# Fitting a nanobody to a Paragonimus UPF0506 protein

A phenylalanine on one of the target's loops sits among several side chains of the starting nanobody. The target is a UPF0506 domain-containing protein from Paragonimus, and the sequence here may be a single domain of it.

Target: MMTGCVIFWSVLLLLTVKEARADDCKEVGEICDGTVFNRCCGELRCQRTFTSRGTCRQCIANGYLCGTDSHCCSKNCYFFQCRS

Starting nanobody: EVQLLESGGGLVQPGGSLRLSCAASGRTFGLGLMGWFRQAPGKGREFVATIIWIMGITYYGDSVKGRFTISRDNSKNTAYLQMNSLRAEDTAVYYCAAYNKSDADTPGGVLYNYWGQGTQVTVSS

Modelled complex:
Amino acid sequence: MMTGCVIFWSVLLLLTVKEARADDCKEVGEICDGTVFNRCCGELRCQRTFTSRGTCRQCIANGYLCGTDSHCCSKNCYFFQCRS
Amino acid sequence: EVQLLESGGGLVQPGGSLRLSCAASGRTFGLGLMGWFRQAPGKGREFVATIIWIMGITYYGDSVKGRFTISRDNSKNTAYLQMNSLRAEDTAVYYCAAYNKSDADTPGGVLYNYWGQGTQVTVSS
């Protein structure tokens, strides 16, 4: 049972997020990477591709990576990319 | 709840090969993406490769394109990273990451919402 190792790594990840999170979220135009470590503030979305970091936006433009329709300015997320 | 378990890391000489595995378990219905990131000492996490689970479409970071191959075994909910032509600059902790479409949207534009514990890859003479 690797409970000890899992607990330590899980706690470290959570502590890192808590310590970074206090006032560290990224505003519009700031660099994000789609992870909790460089997350956008509030309801901003990280406009990026699979292979690059991006910038925080109110909605994601066509051709950029999305998880669901509501992420996209177009309201259409097709195979993890925003489309018209 | 999705749990990710990486394996296959180790010490290898330059020019060598390793194969990493990442097994997903728990609530795997709705799995949409699996992929790999890496982190060298003192650096941020770097994207390595990802696979769109249902379609098998793959994307690679520029530094690994042509040398690394991501693949999947859908029946085992497992992704693999075949790493060939390894170089000293590939030395890092490699993290498996996943996105499950069934989970609630995460604040702050986070896409990869599950992460493994990491496995060390060391490329040294």
């Amino acid at each position: 049972m690797m409970t000890g190792c899992v607990i330590f790594w899980s706690v470290l990840l959570l502590l890192t997020v808590k310590e970074a999170r206090a006032d560290d979220c990224k505003e519009v135009g700031e660099i994000c990477d789609g992870t909790v470590f460089n997350r956008c503030c509030g309801e901003l979305r990280c406009q990026r591709t699979f292979t690059s970091r991006g910038t925080c936006r109110q909605c994601i433009a066509n051709g950029y990576l999305c998880g669901t329709d509501s992420h996209c300015c177009s309201k259409n997320c097709y195979f993890f990319q925003c489309r018209s | 709840e999705v749990q990710l378990l990486e394996s296959g890391g180790g010490l290898v000489q330059p020019g060598g090969s390793l194969r990493l595995s990442c097994a997903a378990s728990g609530r795997t219905f709705g799995l949409g993406l699996m992929g790999w990131f890496r982190q060298a000492p003192g650096k941020g996490r770097e994207f390595v490769a990802t696979i769109i689970w249902i379609m098998g479409i793959t994307y690679y970071g520029d530094s690994v394109k042509g040398r690394f191959t991501i693949s999947r075994d859908n029946s085992k909910n497992t992704a693999y990273l075949q790493m060939n032509s390894l170089r000293a600059e590939d030395t890092a902790v490699y993290y498996c990451a996943a996105y499950n479409k069934s989970d609630a949207d995460t604040p702050g534009g986070v896409l990869y919402n599950y992460w493994g514990q990491g496995t060390q890859v060391t490329v040294s003479s």

Every structure and outcome below comes from computational prediction, not from measurement. Numbering runs sequentially along each chain. Substitutions are always in the binder, whose binding loops are CDR1, CDR2 and CDR3, and each step starts from the best design so far.

## The target's phenylalanines and the Gly34 loop

Assume methionine 55 to asparagine and valine 110 to aspartate are introduced. Is binding predicted to drop? No, it is predicted to rise, and both are kept. In CDR3, Val110 rests on target Thr35 and Val36, whereas Asp110 meets Gly34 and forms a salt bridge with Arg48. That charge pairing may outweigh the packing lost between binder position 55 and target Phe79, and between binder Lys101 and target Phe80.

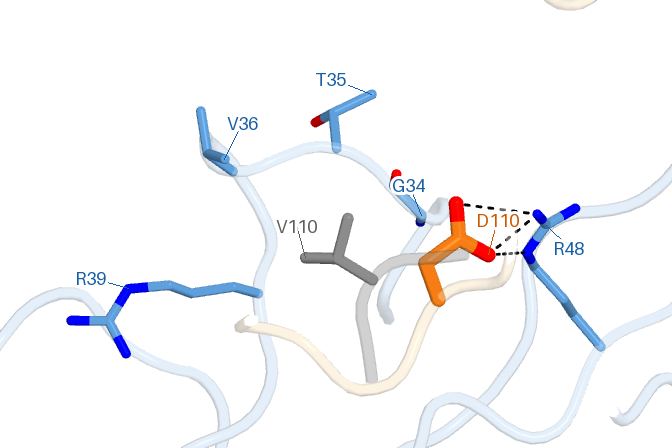
Valine 110 to aspartate, old side chain gray and new orange, with target Gly34, Thr35, Val36 and Arg48 in blue. Throughout, dashed lines are the polar contacts of just the one model drawn; the text counts only contacts that most of the models share.

Do leucine 33 to tryptophan, threonine 106 to isoleucine and tyrosine 112 to leucine strengthen, weaken or preserve binding? They weaken it greatly, by this estimate. Leu33 in CDR1 lies against target Phe50 and Phe80, while the two CDR3 residues only graze the target. Tryptophan may be too bulky here, but the variant has no reliable placement to confirm that.

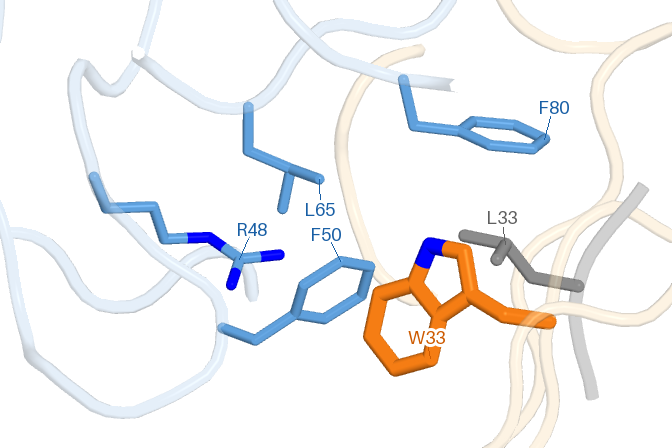
Leucine 33 to tryptophan, with target Arg48, Phe50, Leu65 and Phe80.

Would a variant with leucine 111 to arginine and tyrosine 112 to threonine beat the best design so far? Probably not; it is predicted to fall far short. Binder Leu111 covers target Leu65, Cys66 and Phe80, a greasy patch where burying a charge would plausibly be costly. The new contacts are too uncertain to read.

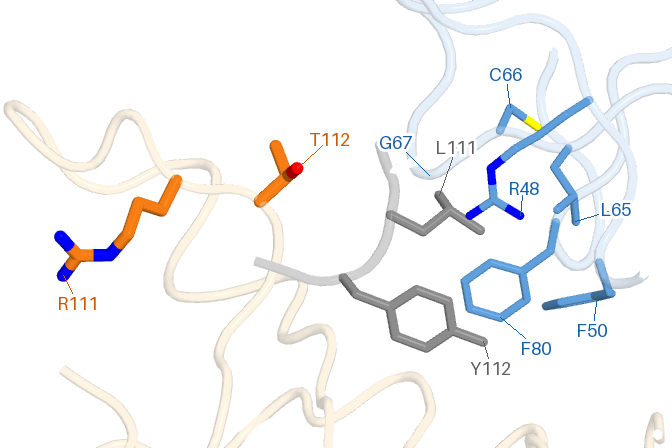
Leucine 111 to arginine and tyrosine 112 to threonine, overlaid on the earlier pose with target Arg48, Phe50, Leu65 and Phe80.

Are isoleucine 54 to leucine, asparagine 55 to phenylalanine and glycine 109 to asparagine likely to strengthen binding? No, they are predicted to be about neutral, and are not kept. In CDR2, position 54 lets go of target Phe79 while Phe55, Ile52 and Ile57 take it up, perhaps an even trade. Binder Asn109 only brushes target Arg45.

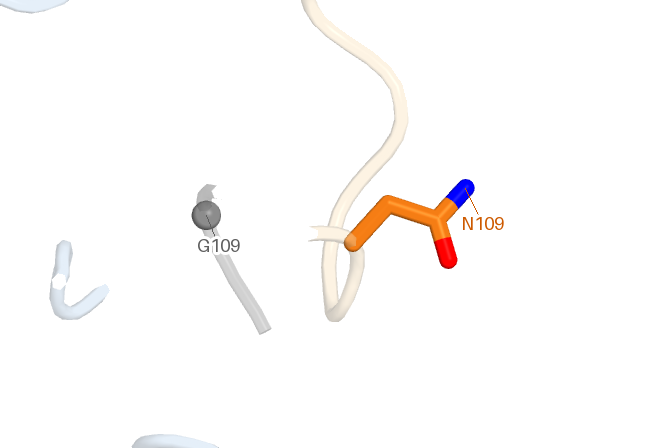
Glycine 109 to asparagine, with the old binder overlaid on the new pose.

## The patch around target Leu65 and Gly67

With threonine 50 to phenylalanine and tyrosine 99 to threonine, does the nanobody bind more tightly? No, far less tightly in the prediction. Binder Thr50 touches target Phe50, and Tyr99 in CDR3 lies on target Gly67 and Phe80, hydrogen bonding to the glycine's backbone. No dependable complex emerges; crowding in CDR2 or loss of the tyrosine ring could be responsible.

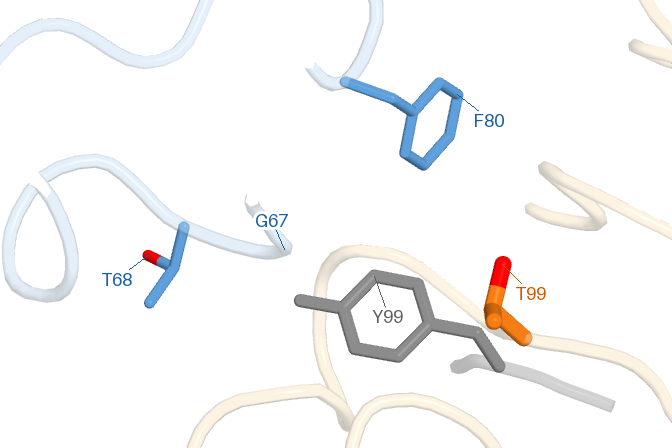
Tyrosine 99 to threonine, with target Gly67, Thr68 and Phe80.

Is a variant with glycine 109 to alanine and leucine 111 to glutamate at least as good as the best design so far? No, its predicted binding falls short. Binder Glu111 gives up the leucine's packing against target Leu65, Cys66 and Phe80 and merely skims Gly34. Binder position 109 remains peripheral, so the lost hydrophobic contact seems the likelier cause.

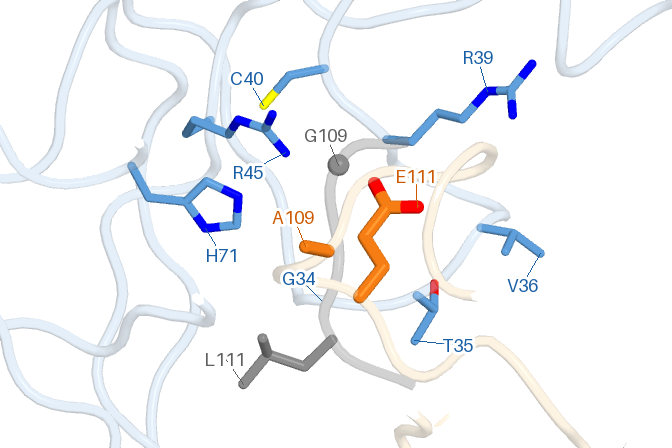
Leucine 111 to glutamate and glycine 109 to alanine, the old binder overlaid on the new pose, with target Gly34, Val36 and Arg45.

Suppose glycine 32 to histidine and tyrosine 99 to proline are made. Is binding predicted to drop? Yes, it is. Proline cannot supply the tyrosine's ring or its hydrogen bond to target Gly67, and histidine adds bulk to CDR1 near target Phe80. Either might matter, but the variant's position is uncertain.

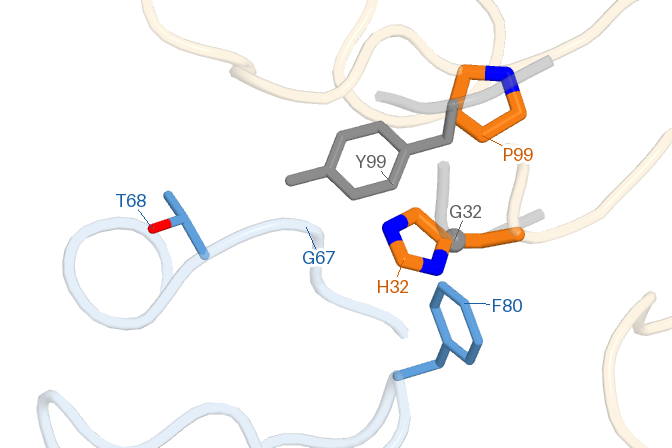
Tyrosine 99 to proline and glycine 32 to histidine, with target Gly67, Thr68 and Phe80.

What is the best estimate for glycine 32 to threonine, glycine 108 to serine and tyrosine 112 to arginine: stronger, weaker or unchanged binding? Much weaker, as computed. All three original residues touch the target only lightly, and the variant cannot be placed with confidence, so contacts do not explain the loss.

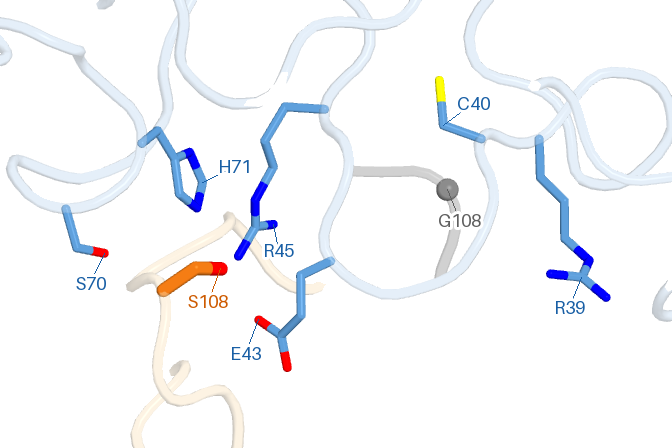
Glycine 108 to serine, overlaid on the earlier pose with target Arg39, Cys40 and Arg45.

If built, would a design with tyrosine 99 to tryptophan, lysine 101 to leucine and threonine 106 to glycine beat the best design so far? Most likely yes, by a wide predicted margin, and all three carry forward. The binder shifts: its Trp99 spreads over target Leu65, Cys66 and Gly67, and its Leu101 meets target Gly67 and Phe80. The backbones of binder Asp105 and Gly106 hydrogen bond to target Arg45, and Asp105 also bonds to target Thr68.

Binder Thr50 leaves target Phe50, and binder Leu111 leaves target Leu65. A broader ring, a nonpolar neighbor and a more pliable loop may together repay those losses by seating CDR3 better.

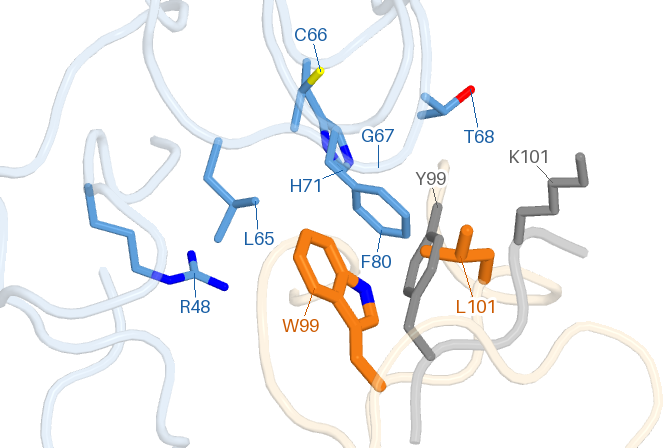
Tyrosine 99 to tryptophan and lysine 101 to leucine, with target Leu65, Cys66, Gly67 and Phe80.

## Target Phe50 and the surface under CDR3

Are leucine 33 to glutamine, tyrosine 59 to methionine and glycine 109 to serine likely to strengthen binding? No, they are predicted to weaken it sharply. Binder Leu33 and Tyr59 both press on target Phe50. Making one polar and removing the other's ring may undo that enclosure, though no trustworthy structure shows it.

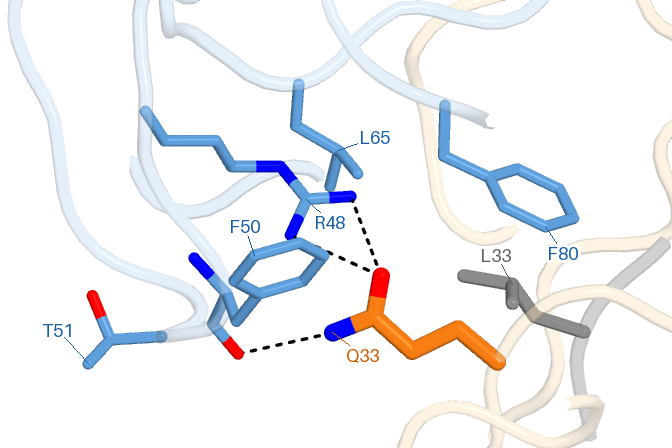
Leucine 33 to glutamine, with target Phe50, Thr51 and Phe80.

Do leucine 33 to isoleucine, alanine 104 to isoleucine and glycine 109 to glutamate give tighter binding? No, modelled binding is far looser. Binder Ala104 fits against target Thr68, with its backbone bonded to His71, so room may be limited. Isoleucine's different branching at 33 could also disturb the fit to target Phe50 and Phe80. Without a settled pose, these remain guesses.

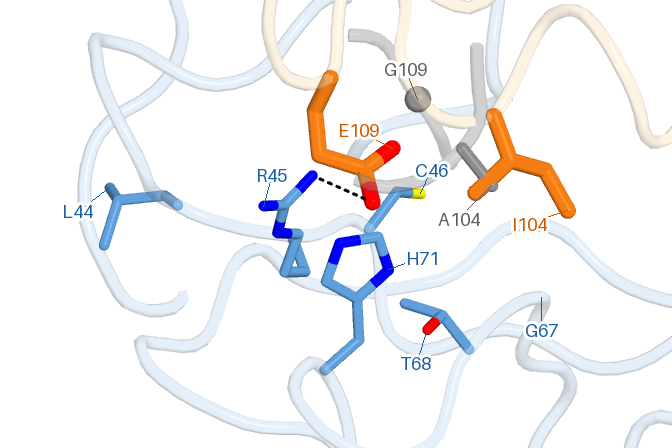
Alanine 104 to isoleucine and glycine 109 to glutamate, with target Arg45, Thr68 and His71.

The best design so far sets the bar. Does leucine 101 to alanine with glycine 106 to serine clear it? No, it is predicted to fall far below. Neither new residue keeps a lasting contact, and as the binder shifts, its Trp99 trades target Leu65 and Cys66 for Phe80. This suggests that one or both positions help hold CDR3 in place.

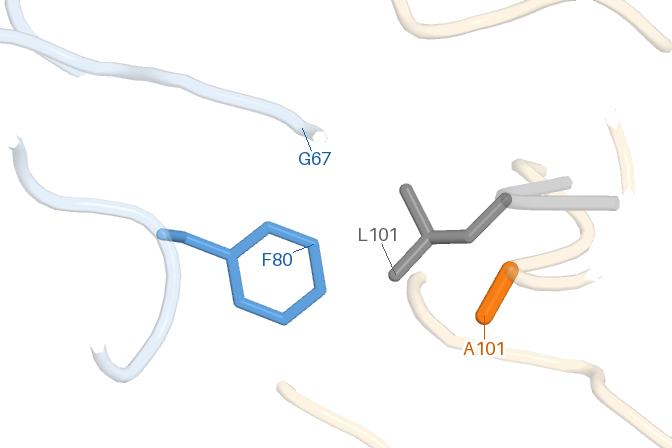
Leucine 101 to alanine, with target Gly67 and Phe80.

Assume tryptophan 99 to glutamate and leucine 101 to lysine are introduced. Is binding expected to drop? Yes, the predicted drop is steep. Charged side chains replace binder residues covering target Leu65, Cys66, Gly67 and Phe80, a surface with no obvious countercharge. That mismatch is a plausible cause, although the new arrangement is unresolved.

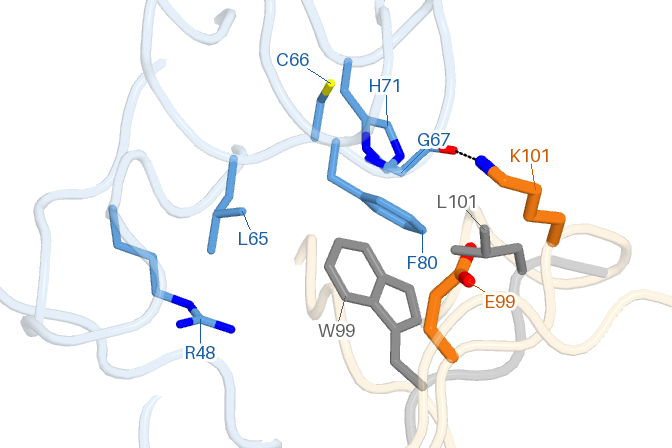
Tryptophan 99 to glutamate and leucine 101 to lysine, with target Leu65, Cys66, Gly67 and Phe80.

## Target Phe80 and the polar edges

Would glycine 32 to alanine, isoleucine 52 to leucine and isoleucine 57 to serine strengthen, weaken or preserve binding? They strengthen it greatly, by this estimate, and all are kept. Binder Ala32 sets its methyl against target Phe80, which binder Leu33 and Leu101 release. In CDR2, Leu52 retains contact with target Phe50 and Phe80, while position 57 has no stable contact before or after.

In the framework, binder Phe37 and Phe47 reach target Ser52, and binder Asp62 forms a salt bridge with target Arg53. Small shape changes may let the whole face settle closer, but no single substitution can take the credit.

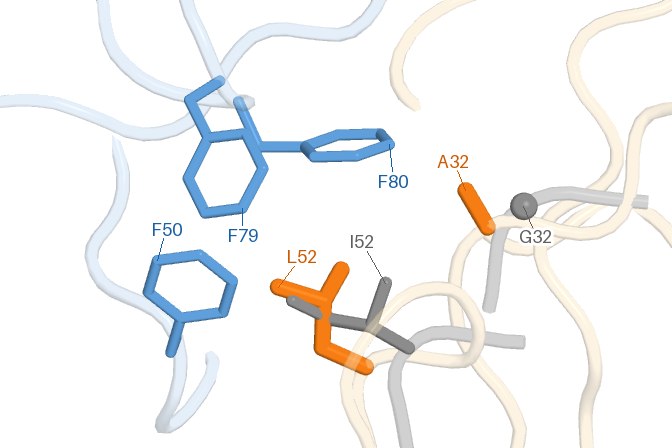
Isoleucine 52 to leucine and glycine 32 to alanine, with target Phe50, Phe79 and Phe80.

Would a variant with leucine 52 to histidine, tyrosine 59 to phenylalanine and tyrosine 112 to leucine outdo the best design so far? Probably not; its predicted binding is far poorer. The more polar histidine may suit target Phe50 and Phe80 less well than leucine. The binder's tyrosines also contact target Phe50 and Gly34 respectively, and with no credible pose the causes stay open.

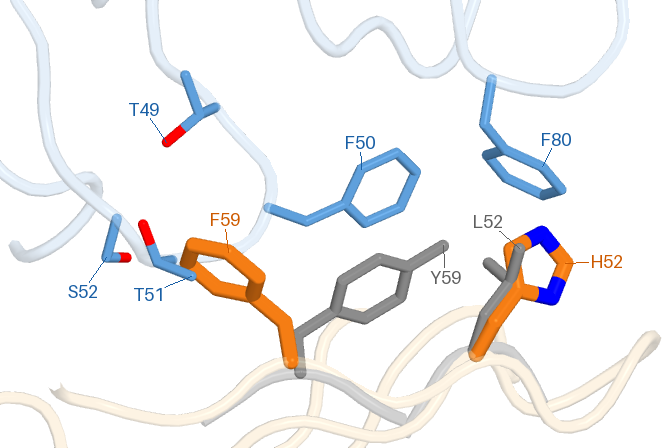
Leucine 52 to histidine and tyrosine 59 to phenylalanine, overlaid on the earlier pose with target Phe50, Thr51 and Phe80.

Are leucine 33 to aspartate and leucine 52 to arginine likely to improve binding? No, a large loss is predicted. Both binder leucines lean on target Phe50, and charged replacements would probably shed water there with little in return. The variant finds no convincing placement.

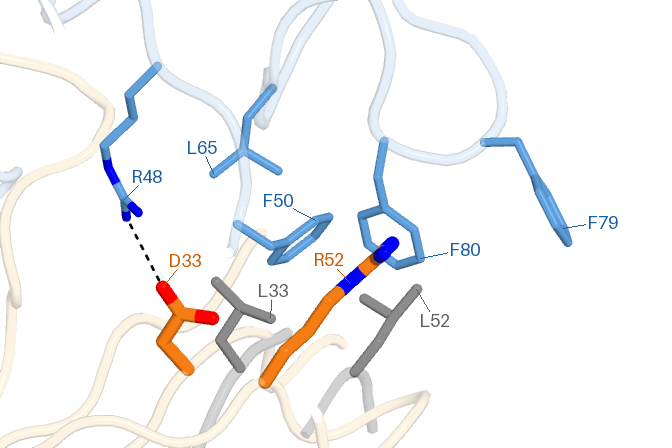
Leucine 52 to arginine and leucine 33 to aspartate, with target Phe50, Phe79 and Phe80.

With alanine 32 to glycine, leucine 101 to lysine and aspartate 110 to valine, is binding tighter? No, it is computed to be much weaker. By now binder Asp110 forms a salt bridge with target Arg45 and hydrogen bonds with Cys46 and Arg48; valine simply rests on target Gly34. Binder positions 32 and 101 lose their packing, the pose moves, and the framework leaves target Ser52 and Arg53. The cost may be shared among these losses.

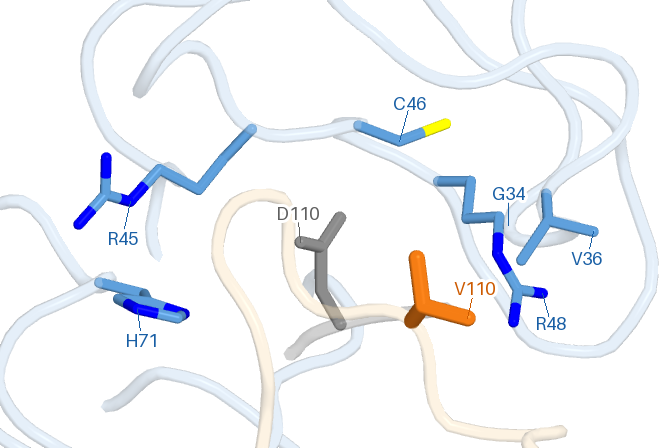
Aspartate 110 to valine, with target Gly34, Arg45, Cys46 and Arg48.

Does a design with asparagine 55 to phenylalanine, leucine 101 to isoleucine and tyrosine 112 to glycine at least match the best design so far? No, it falls far short in the prediction. Binder Phe55 appeared earlier in a neutral step, which points tentatively to the others. Isoleucine may fit target Gly67 poorly, or glycine may loosen the backbone pairing with target Gly34. The modelled complex is too doubtful to decide.

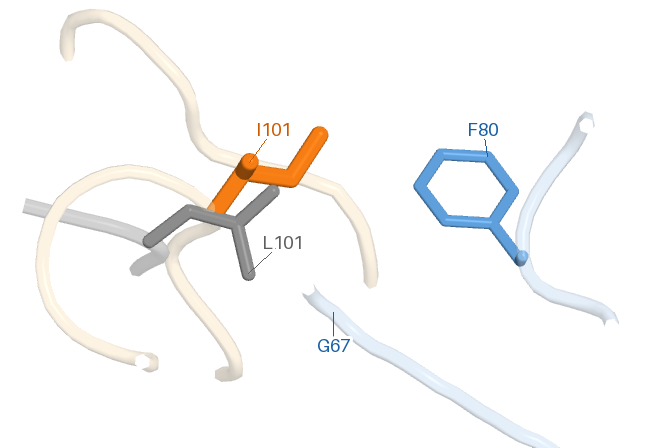
Leucine 101 to isoleucine, with target Gly67 and Phe80.

## The whole interface

The best design overall differs from the start by Ala32, Leu52, Asn55, Ser57, Trp99, Leu101, Gly106 and Asp110. It is predicted to bind far better, with a confidently modelled interface.

Final nanobody: EVQLLESGGGLVQPGGSLRLSCAASGRTFGLALMGWFRQAPGKGREFVATILWINGSTYYGDSVKGRFTISRDNSKNTAYLQMNSLRAEDTAVYYCAAWNLSDADGPGGDLYNYWGQGTQVTVSS

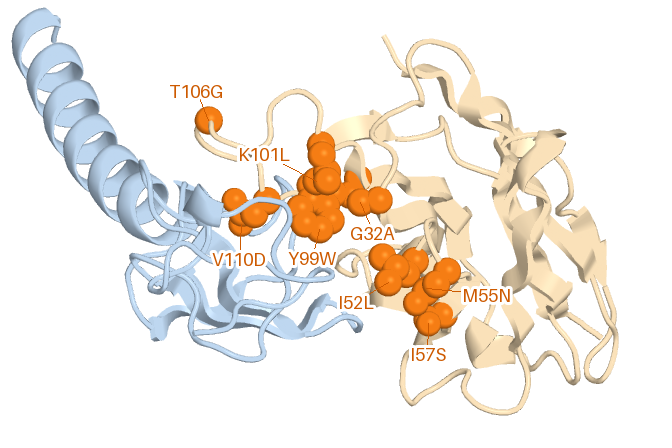
The final complex, target pale blue and binder pale orange, with side chains that differ from the start as orange spheres.

Because substitutions always come in groups here, preferences at single positions are inferences. Around target Phe50, Phe79 and Phe80, the predictions favor closely fitted hydrophobic packing: the binder's small Ala32, aliphatic Leu33, Leu52 and Ile54, and aromatic Tyr59. Over target Leu65 to Gly67, they favor a broad ring at binder position 99 together with leucine at 101.

Near target Arg45, Thr68 and His71, they favor a compact CDR3 rich in hydrogen bonds, with small Ala104 and Gly106 and acidic Asp105 and Asp110. Binder Leu111 and Tyr112 hold the target's Gly34 loop, while framework aromatics and binder Asp62 extend the interface to target Ser52 and Arg53.

The predictions disfavor charges at binder positions 33, 52, 99, 101 and 111, and every variant that replaces Leu33 or Tyr112 or goes beyond alanine in size at 32. Even swaps from leucine to isoleucine appear in poorly faring variants, so this target seems to want a matching shape as well as a hydrophobic surface.